Student: The target is the bacterial UPF0310 protein E6H48_01930: MKQATLVRNYWIGVVSKTHVDKAVAGGYTQLNHGKAGPLERMREGDGFAFYSPRIDHPYGAPLQAFTAIGRVGRGAIFQADEGDGFVPFRRAVDYLPAHEAPIKPLIEALSFIRNKAFWGAAFRFGFVKLPEADFALIAAAMGRDFARDFPDFPSGSGVIPTSTGRSLTATEVARA

The starting minibinder is: MEDINDLFDELWMYRYELYRLQSRIRHNRGTGSRSARRRARRKAARLRRRIRELEKELDRAMREQ

Co-folded model of the target and the binder:
């Protein structure tokens, strides 16, 4: 598989199903107890999915499924007032229609889950960065066409950022 | 009989609930009834104890592997 893009990252956020439903209805994500830090790492167009350990917290029934999937939307991080003194940071997400997908059939295939016996440890901090291949497996399990929903840049004319801060144009790649 | 991975899920859920509760306690400091504030602080203390217990159990389980 060709490496599609160096600028698109893929993320999982961890939250109960009842909070996913609110986030989907509102077109946002809210991660890691409502802190800004995880959201600051995301960029518009990044892939995003929710993993939900339970229906509701802390006493909801187990679910252990991916419950929503989308693309990080345009706009800056913002705060919301939940009306009870909790003012979490949020980021816009354009959610796609999807099926919930239980995690257990996917564990052995997901490379970001290093310790298969203790796979839950991968989610203990409430958000996860993962490889494109893993996100594509999750998307497929959720009934999405990853290639259609997260396409490579169509002409191969994109700028390839480097760690040194110098971007290569298509012309430079062709001449080198 | 608990699956160790269910305990990781529980730990995250309790940490999330504790954080929300602590945020409300800080926001409402000096407002509302004294008994409501005391009740919220007791709930936070119970959550902290449950979290510590789960952390110890998970650490023990991971060391035995």
């Amino acid at each position: 598989m060709k490496q599609a893009t160096l600028v698109r990252n893929y993320w999982i956020g961890v939250v109960s199903k009842t909070h996913v439903d609110k986030a989907v209805a509102g077109g946002y994500t809210q991660l890691n107890h409502g802190k800004a830090g995880p959201l600051e790492r995301m960029r518009e167009g990044d892939g995003f999915a929710f993993y939900s350990p339970r229906i509701d917290h802390p006493y909801g029934a187990p679910l252990q499924a991916f419950t929503a999937i989308g693309r990080v939307g345009r706009g800056a991080i913002f705060q919301a007032d939940e009306g009870d003194g909790f003012v979490p940071f949020r980021r816009a997400v354009d959610y796609l229609p999807a099926h919930e997908a239980p995690i257990k059939p996917l564990i052995e295939a997901l490379s970001f889950i290093r310790n298969k016996a203790f796979w839950g440890a991968a989610f203990r901090f409430g958000f996860v960065k993962l490889p494109e291949a893993d996100f594509a497996l999750i998307a497929a399990a959720m009934g999405r066409d990853f290639a259609r929903d997260f396409p490579d840049f169509p002409s191969g004319s994109g700028v390839i950022p480097t760690s040194t801060g110098r971007s290569l144009t298509a012309t430079e790649v062709a001449r080198a | 009989m608990e699956d160790i991975n269910d305990l990781f899920d529980e730990l995250w859920m309790y940490r999330y609930e504790l954080y929300r509760l602590q945020s409300r306690i800080r926001h409402n400091r000096g407002t509302g009834s004294r008994s409501a504030r005391r009740r919220a602080r007791r709930k936070a203390a119970r959550l902290r104890r449950r979290i510590r217990e789960l952390e110890k159990e998970l650490d023990r389980a991971m060391r035995e592997q």

Tutor: All structures and outcomes here come from comparing computed models, not from measurements.

Student: What happens with binder Tyr14 to Gly, Tyr19 to Phe and Arg50 to Asn?

Tutor: In the first helix, Tyr14 touches target Pro58, and Tyr19 target His33, Lys35 and Phe86. In the second, Arg50 hydrogen-bonds to target Tyr59. This design is less likely to bind, by the model. It has no reliable placement, and no single replacement can be blamed.

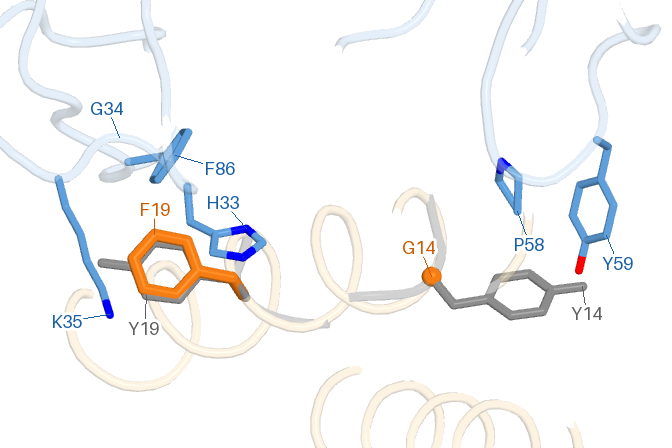
Tyr19 to Phe and Tyr14 to Gly near target His33, Pro58 and Phe86, with old side chains gray, new ones orange and target residues blue. Dashes in these pictures mark polar contacts in a single prediction; the text counts only contacts that most of the models share.

Student: And Ala36 to Arg?

Tutor: This second-helix alanine makes no lasting target contact. Predicted affinity is essentially unchanged. Arginine finds no partner either, so we keep the starting design.

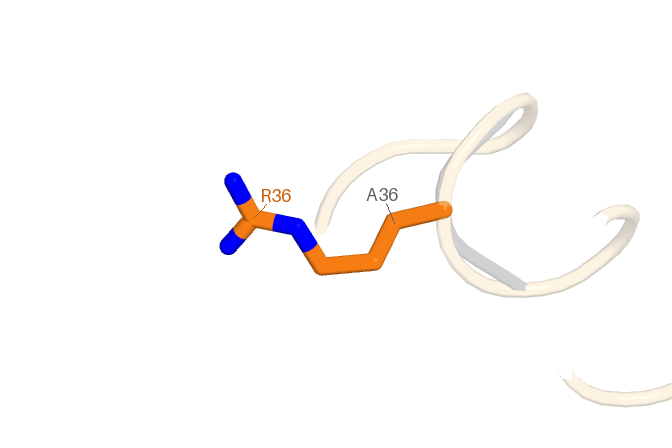
Ala36 to Arg, with no target residue close enough to show.

Student: What about Glu10 to Asp, Trp12 to Phe and Arg15 to Glu?

Tutor: Along the first helix, Glu10 pairs with target Arg54, Trp12 rests on target Val14, Val15, Phe125 and Gly126, and Arg15 grazes target His33 and Arg124. The modelled interaction gets stronger, making this the working design. Asp10 keeps the salt bridge, and Phe12 retains target Val14 and Gly126. Glu15 pairs with target Arg124, which binder Leu11 now touches too. Turning repulsion into attraction may help, though the replacements share the credit.

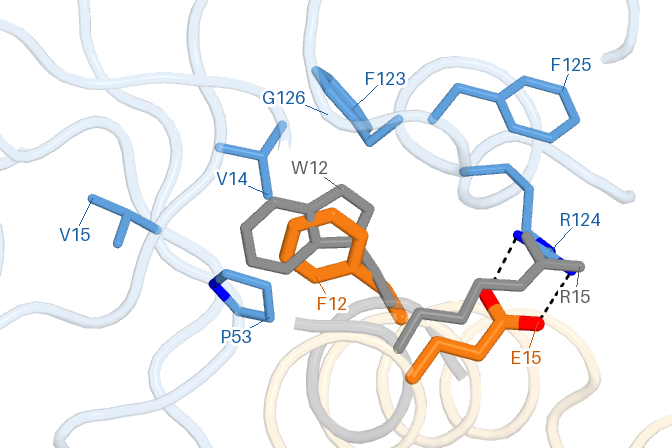
Trp12 to Phe and Arg15 to Glu near target Val14, Arg124 and Gly126.

Student: How does Asn5 to Trp fare?

Tutor: Asn5 hydrogen-bonds to the backbone of target Ala117, Trp119 and Gly120, and touches target Phe118. The replacement is expected to reduce affinity sharply. No dependable binding position emerges, probably because a bulky ring cannot reproduce the small amide's bonds.

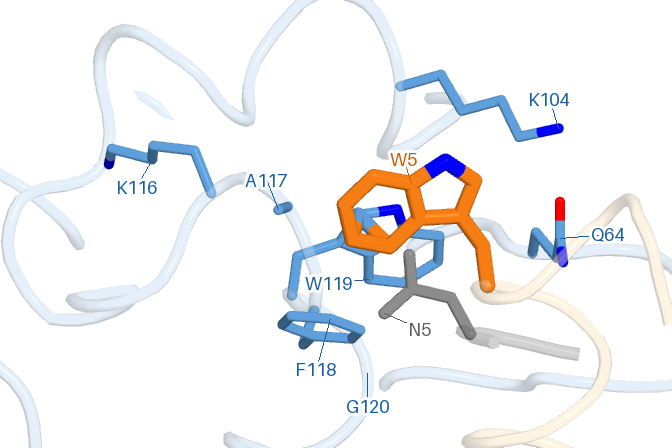
Asn5 to Trp near target Ala117, Trp119 and Gly120.

Student: Suppose we combine Phe8 to Asp, Asp9 to Leu and Glu15 to Arg?

Tutor: Phe8 lies on target Gly120 and Ala121, Asp9 touches target Pro53 and hydrogen-bonds to target Gln64, and Glu15 pairs with target Arg124. The score is about level, so none is kept. Arg15 loses the salt bridge, but Asp8 takes it over, while Leu9 meets target Val14, Tyr51, Pro53 and Phe123. Gains and losses may cancel.

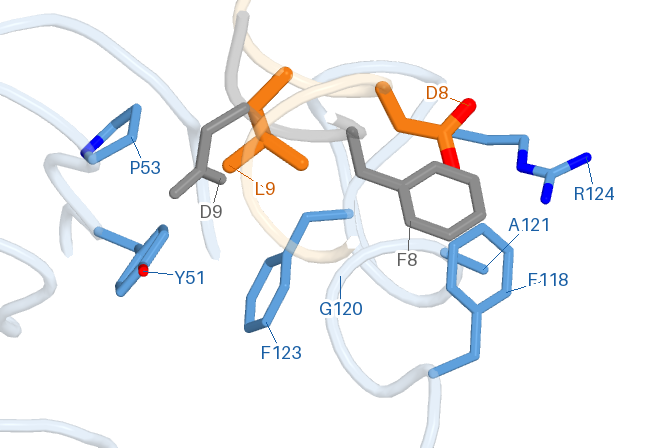
Asp9 to Leu and Phe8 to Asp near target Tyr51, Pro53 and Arg124.

Student: And Met62 to Ile?

Tutor: Met62, in the second helix, leans against target Phe118. Modelled binding holds steady. Isoleucine covers the same ring, so either hydrophobic side chain seems adequate; methionine stays.

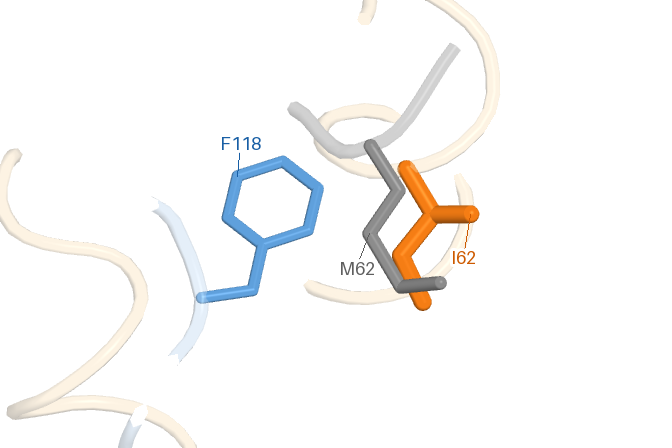
Met62 to Ile beside target Phe118.

Student: What does Gln65 to Arg do?

Tutor: The binder's terminal residue also touches target Phe118. This design is about as likely to bind, by the model, and is set aside. Arginine keeps that contact without finding a charged partner.

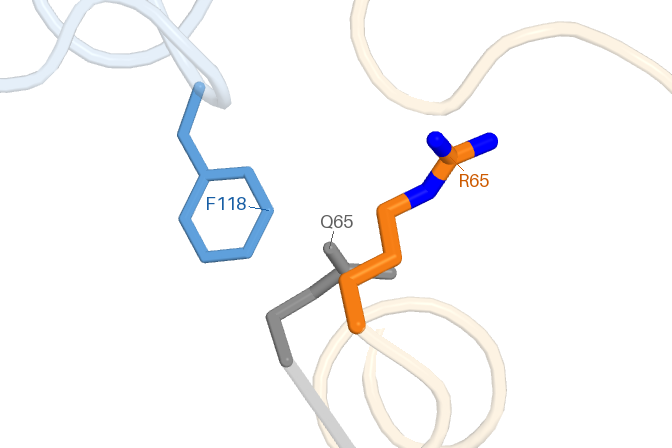
Gln65 to Arg beside target Phe118.

Student: What about Asp10 to Arg?

Tutor: Asp10 forms the salt bridge to target Arg54. Expected affinity hardly moves, so aspartate stays. Arg10 only brushes that arginine, but binder Asp6 leaves target Gln64 to pair with it, which may compensate.

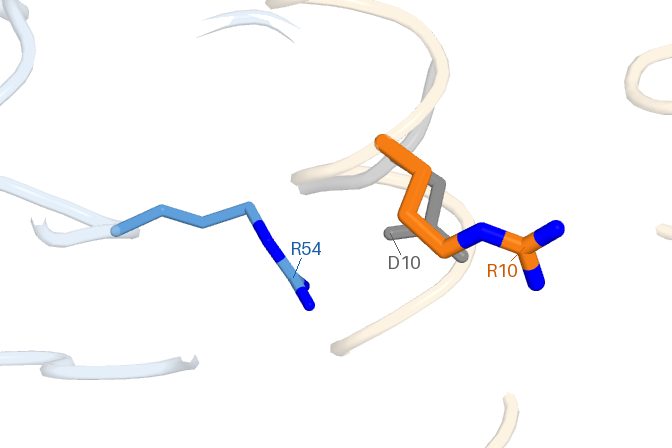
Asp10 to Arg beside target Arg54.

Student: And Glu15 to Tyr?

Tutor: Glu15 pairs with target Arg124. The modelled interaction gets weaker, so glutamate stays. Tyrosine merely grazes target His33, and both Glu15's and binder Leu11's contacts with that arginine disappear, plausibly with too little gained in return.

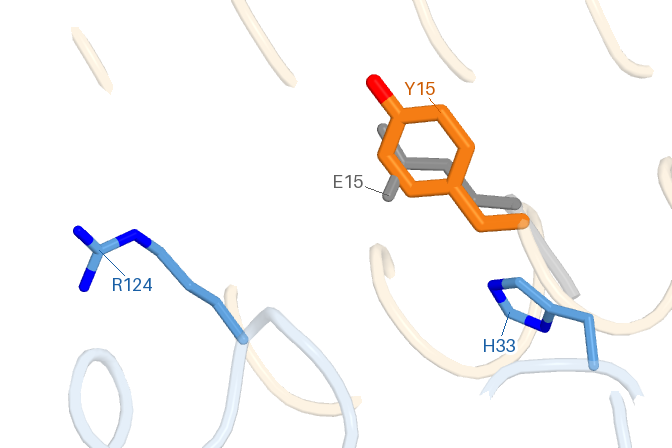
Glu15 to Tyr near target His33 and Arg124.

Student: How about Gln65 to Tyr?

Tutor: Glutamine here rests on target Phe118. The score is much the same. Tyrosine also reaches target Ala117, but extra contact at the chain's end seems to matter little, and we keep glutamine.

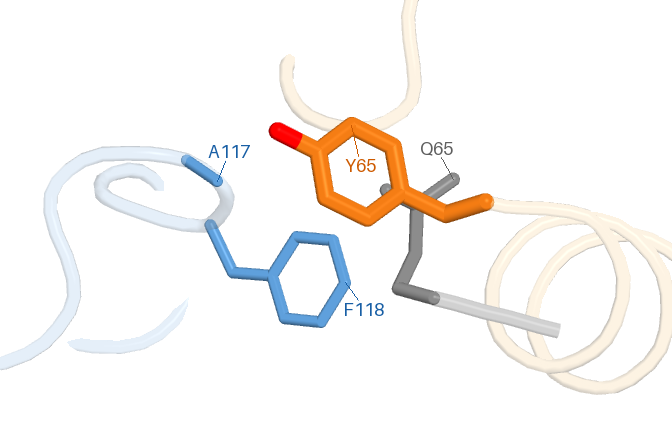
Gln65 to Tyr near target Ala117 and Phe118.

Student: What comes of Leu11 to Trp, Met13 to Phe and Glu17 to Met?

Tutor: Leu11 touches target Arg124, and Met13 nestles among target Pro53, Arg54, His57 and Pro58. Glu17 touches the latter two, hydrogen-bonding to the histidine. This design is far inferior by the score and lacks a trustworthy placement. Crowding or the loss of a polar partner could be responsible, but the effects cannot be separated.

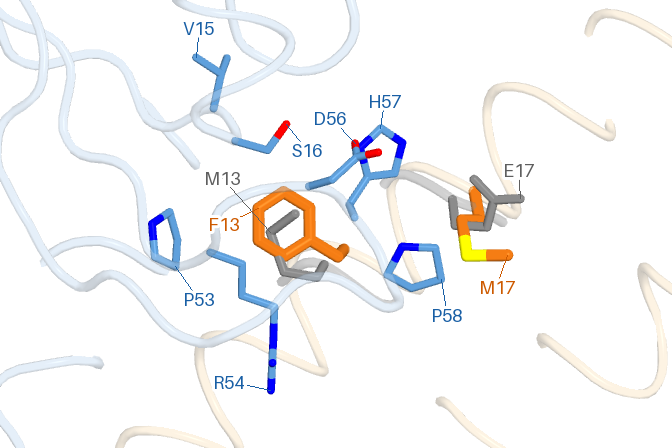
Met13 to Phe and Glu17 to Met near target Pro53, His57 and Pro58.

Student: And Ser23 to Val?

Tutor: Ser23, further along the first helix, only skims target Phe86. The replacement is expected to enhance affinity and joins the working design. Valine sits against target Gly85 and Phe86, although binder Tyr19 loses that ring. A branched nonpolar group probably covers this loop better than a small hydroxyl.

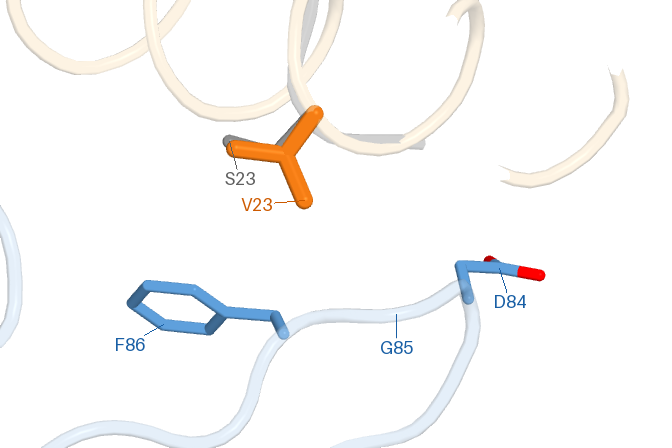
Ser23 to Val near target Gly85 and Phe86.

Student: What about Tyr14 to Phe, Glu15 to Val and Glu17 to Ser?

Tutor: Tyr14 lies against target Pro58 and Tyr59, Glu15 pairs with target Arg124, and Glu17 contacts target His57 and Pro58. Predicted binding is similar, so none is kept. Phe14 preserves the packing and Ser17 the hydrogen bond to the histidine. Val15 gives up the salt bridge, so that pairing is not always needed; the contacts don't explain why tyrosine there fares worse.

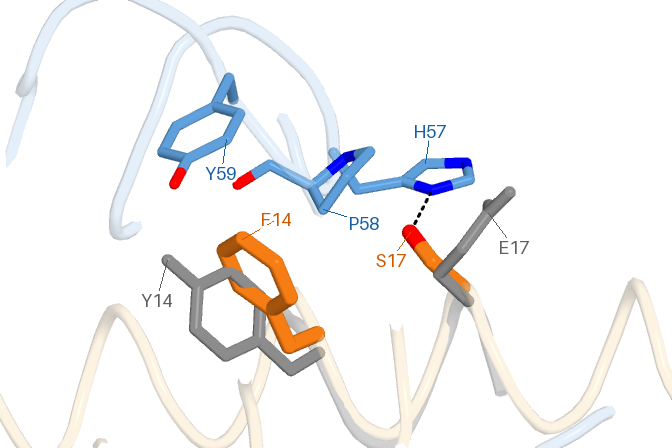
Glu17 to Ser and Tyr14 to Phe near target His57, Pro58 and Tyr59.

Student: And Asp6 to Leu?

Tutor: Asp6 hydrogen-bonds to target Gln64. The model sees no real difference, so aspartate stays. Leucine touches target Pro53, Arg54, Pro62 and Gln64. Binder Glu2 and Asp3 gain polar contacts while Asn5 and Asp9 lose some, suggesting an even trade.

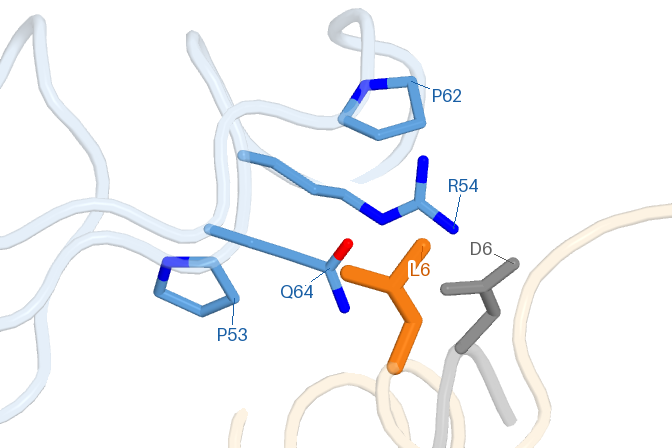
Asp6 to Leu near target Pro53, Arg54, Pro62 and Gln64.

Student: How do Tyr14 to Glu, Arg24 to Lys and Asn28 to His fare?

Tutor: Tyr14 touches target Pro58 and Tyr59, while Arg24 meets target Asp84 and Asn28 scarcely reaches it. Expected affinity stays about the same, as does the working design. Glu14 retains only target Tyr59, Lys24 still meets the aspartate, and His28 hydrogen-bonds to it, perhaps offsetting the lost packing.

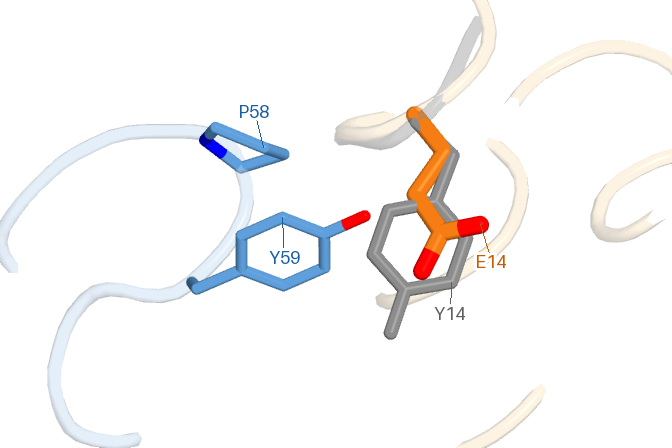
Tyr14 to Glu near target Pro58 and Tyr59.

Student: What about Met13 to His?

Tutor: Met13 fits among target Pro53, Arg54, His57 and Pro58. This design is inferior by the score and is dropped. Histidine retains only target His57, and binder Asp9 loses its hydrogen bond to target Gln64. A rigid ring probably follows this loop less well than flexible methionine.

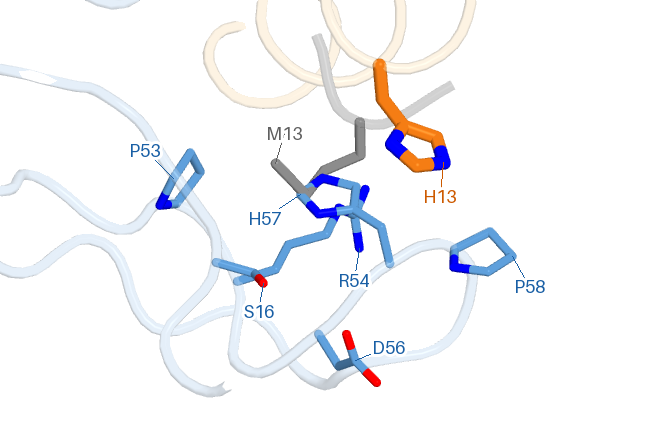
Met13 to His near target Pro53, Arg54, His57 and Pro58.

Student: And Met13 to Trp, Arg20 to Leu and Gln65 to Glu?

Tutor: Met13 occupies that same loop, Arg20 pairs with target Glu82 and touches target Phe86, and Gln65 meets target Phe118. The modelled interaction gets much weaker, so all are discarded. Trp13 reaches just target Val15 and His57, Leu20 loses the salt bridge, and Glu65 keeps its contact. A ring at 13 is again suspect, though the lost charge may contribute.

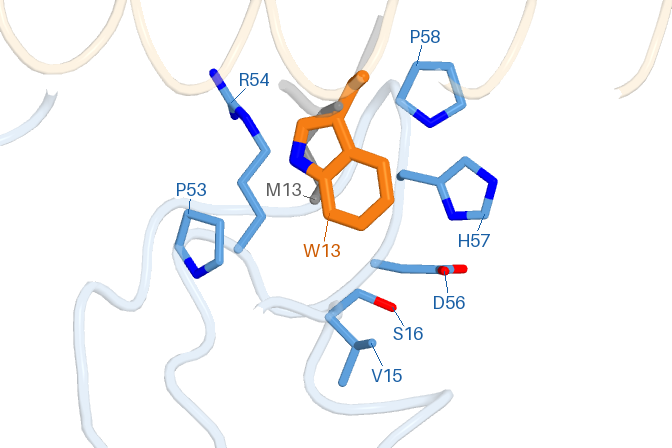
Met13 to Trp near target Val15, Pro53 and His57.

Student: What does Tyr16 to Glu do?

Tutor: Tyr16, midway along the first helix, touches target His19 and His57. This design is more likely to bind, by the model, and becomes the working design. Glutamate meets target Asn32 and hydrogen-bonds to the backbone of target His33. Binder Tyr19 regains target Phe86, while binder Glu17 loses its bond to target His57. A carboxylate accepting a backbone hydrogen bond plausibly suits this polar spot better than a ring.

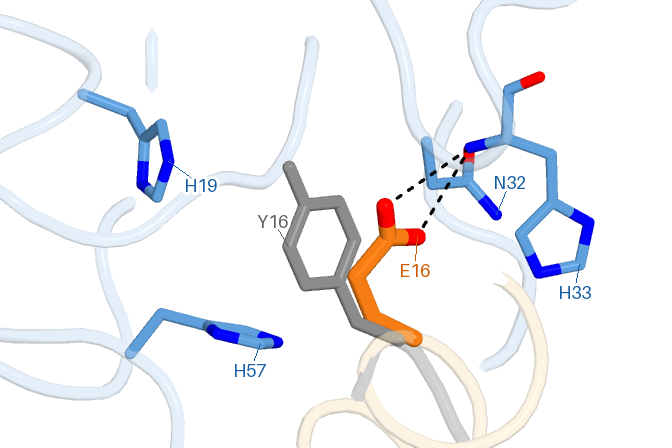
Tyr16 to Glu near target His19, Asn32, His33 and His57.

Student: Which design is best overall?

Tutor: The one carrying Glu10 to Asp, Trp12 to Phe, Arg15 to Glu, Tyr16 to Glu and Ser23 to Val. It is far superior to the start by the score, with a confidently predicted interface: MEDINDLFDDLFMYEEELYRLQVRIRHNRGTGSRSARRRARRKAARLRRRIRELEKELDRAMREQ

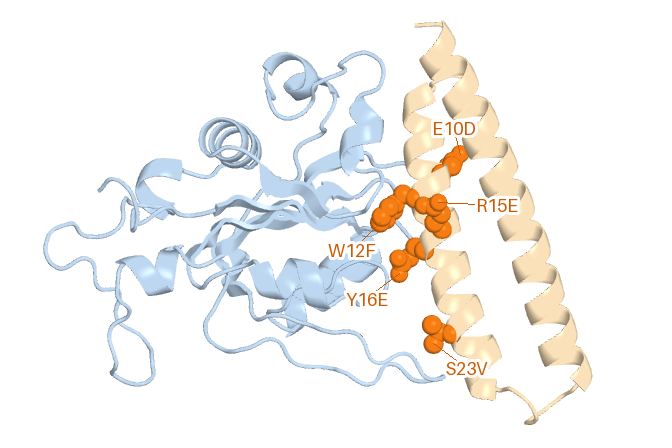
The final complex, with target pale blue, binder pale orange and replaced side chains as orange spheres.

Student: So what does this target want from a binder?

Tutor: The predictions favor an interface carried by the first helix. They favor a small amide at binder position 5 for the target backbone around Trp119, and flexible methionine at 13 for the target's Pro53 loop. Glutamate at 16 suits the backbone of target His33, and compact, nonpolar valine at 23 suits target Gly85 and Phe86.

Phenylalanine at binder position 12, against target Val14, is favored as part of a group with acids at 10 and 15. These face target Arg54 and Arg124, though other binder acids can take over the pairings. Binder positions 6, 36, 62 and 65 tolerate the replacements tried without clear gain. The predictions argue against tryptophan at 5, tyrosine at 15 and rings at 13, where only histidine is tried alone.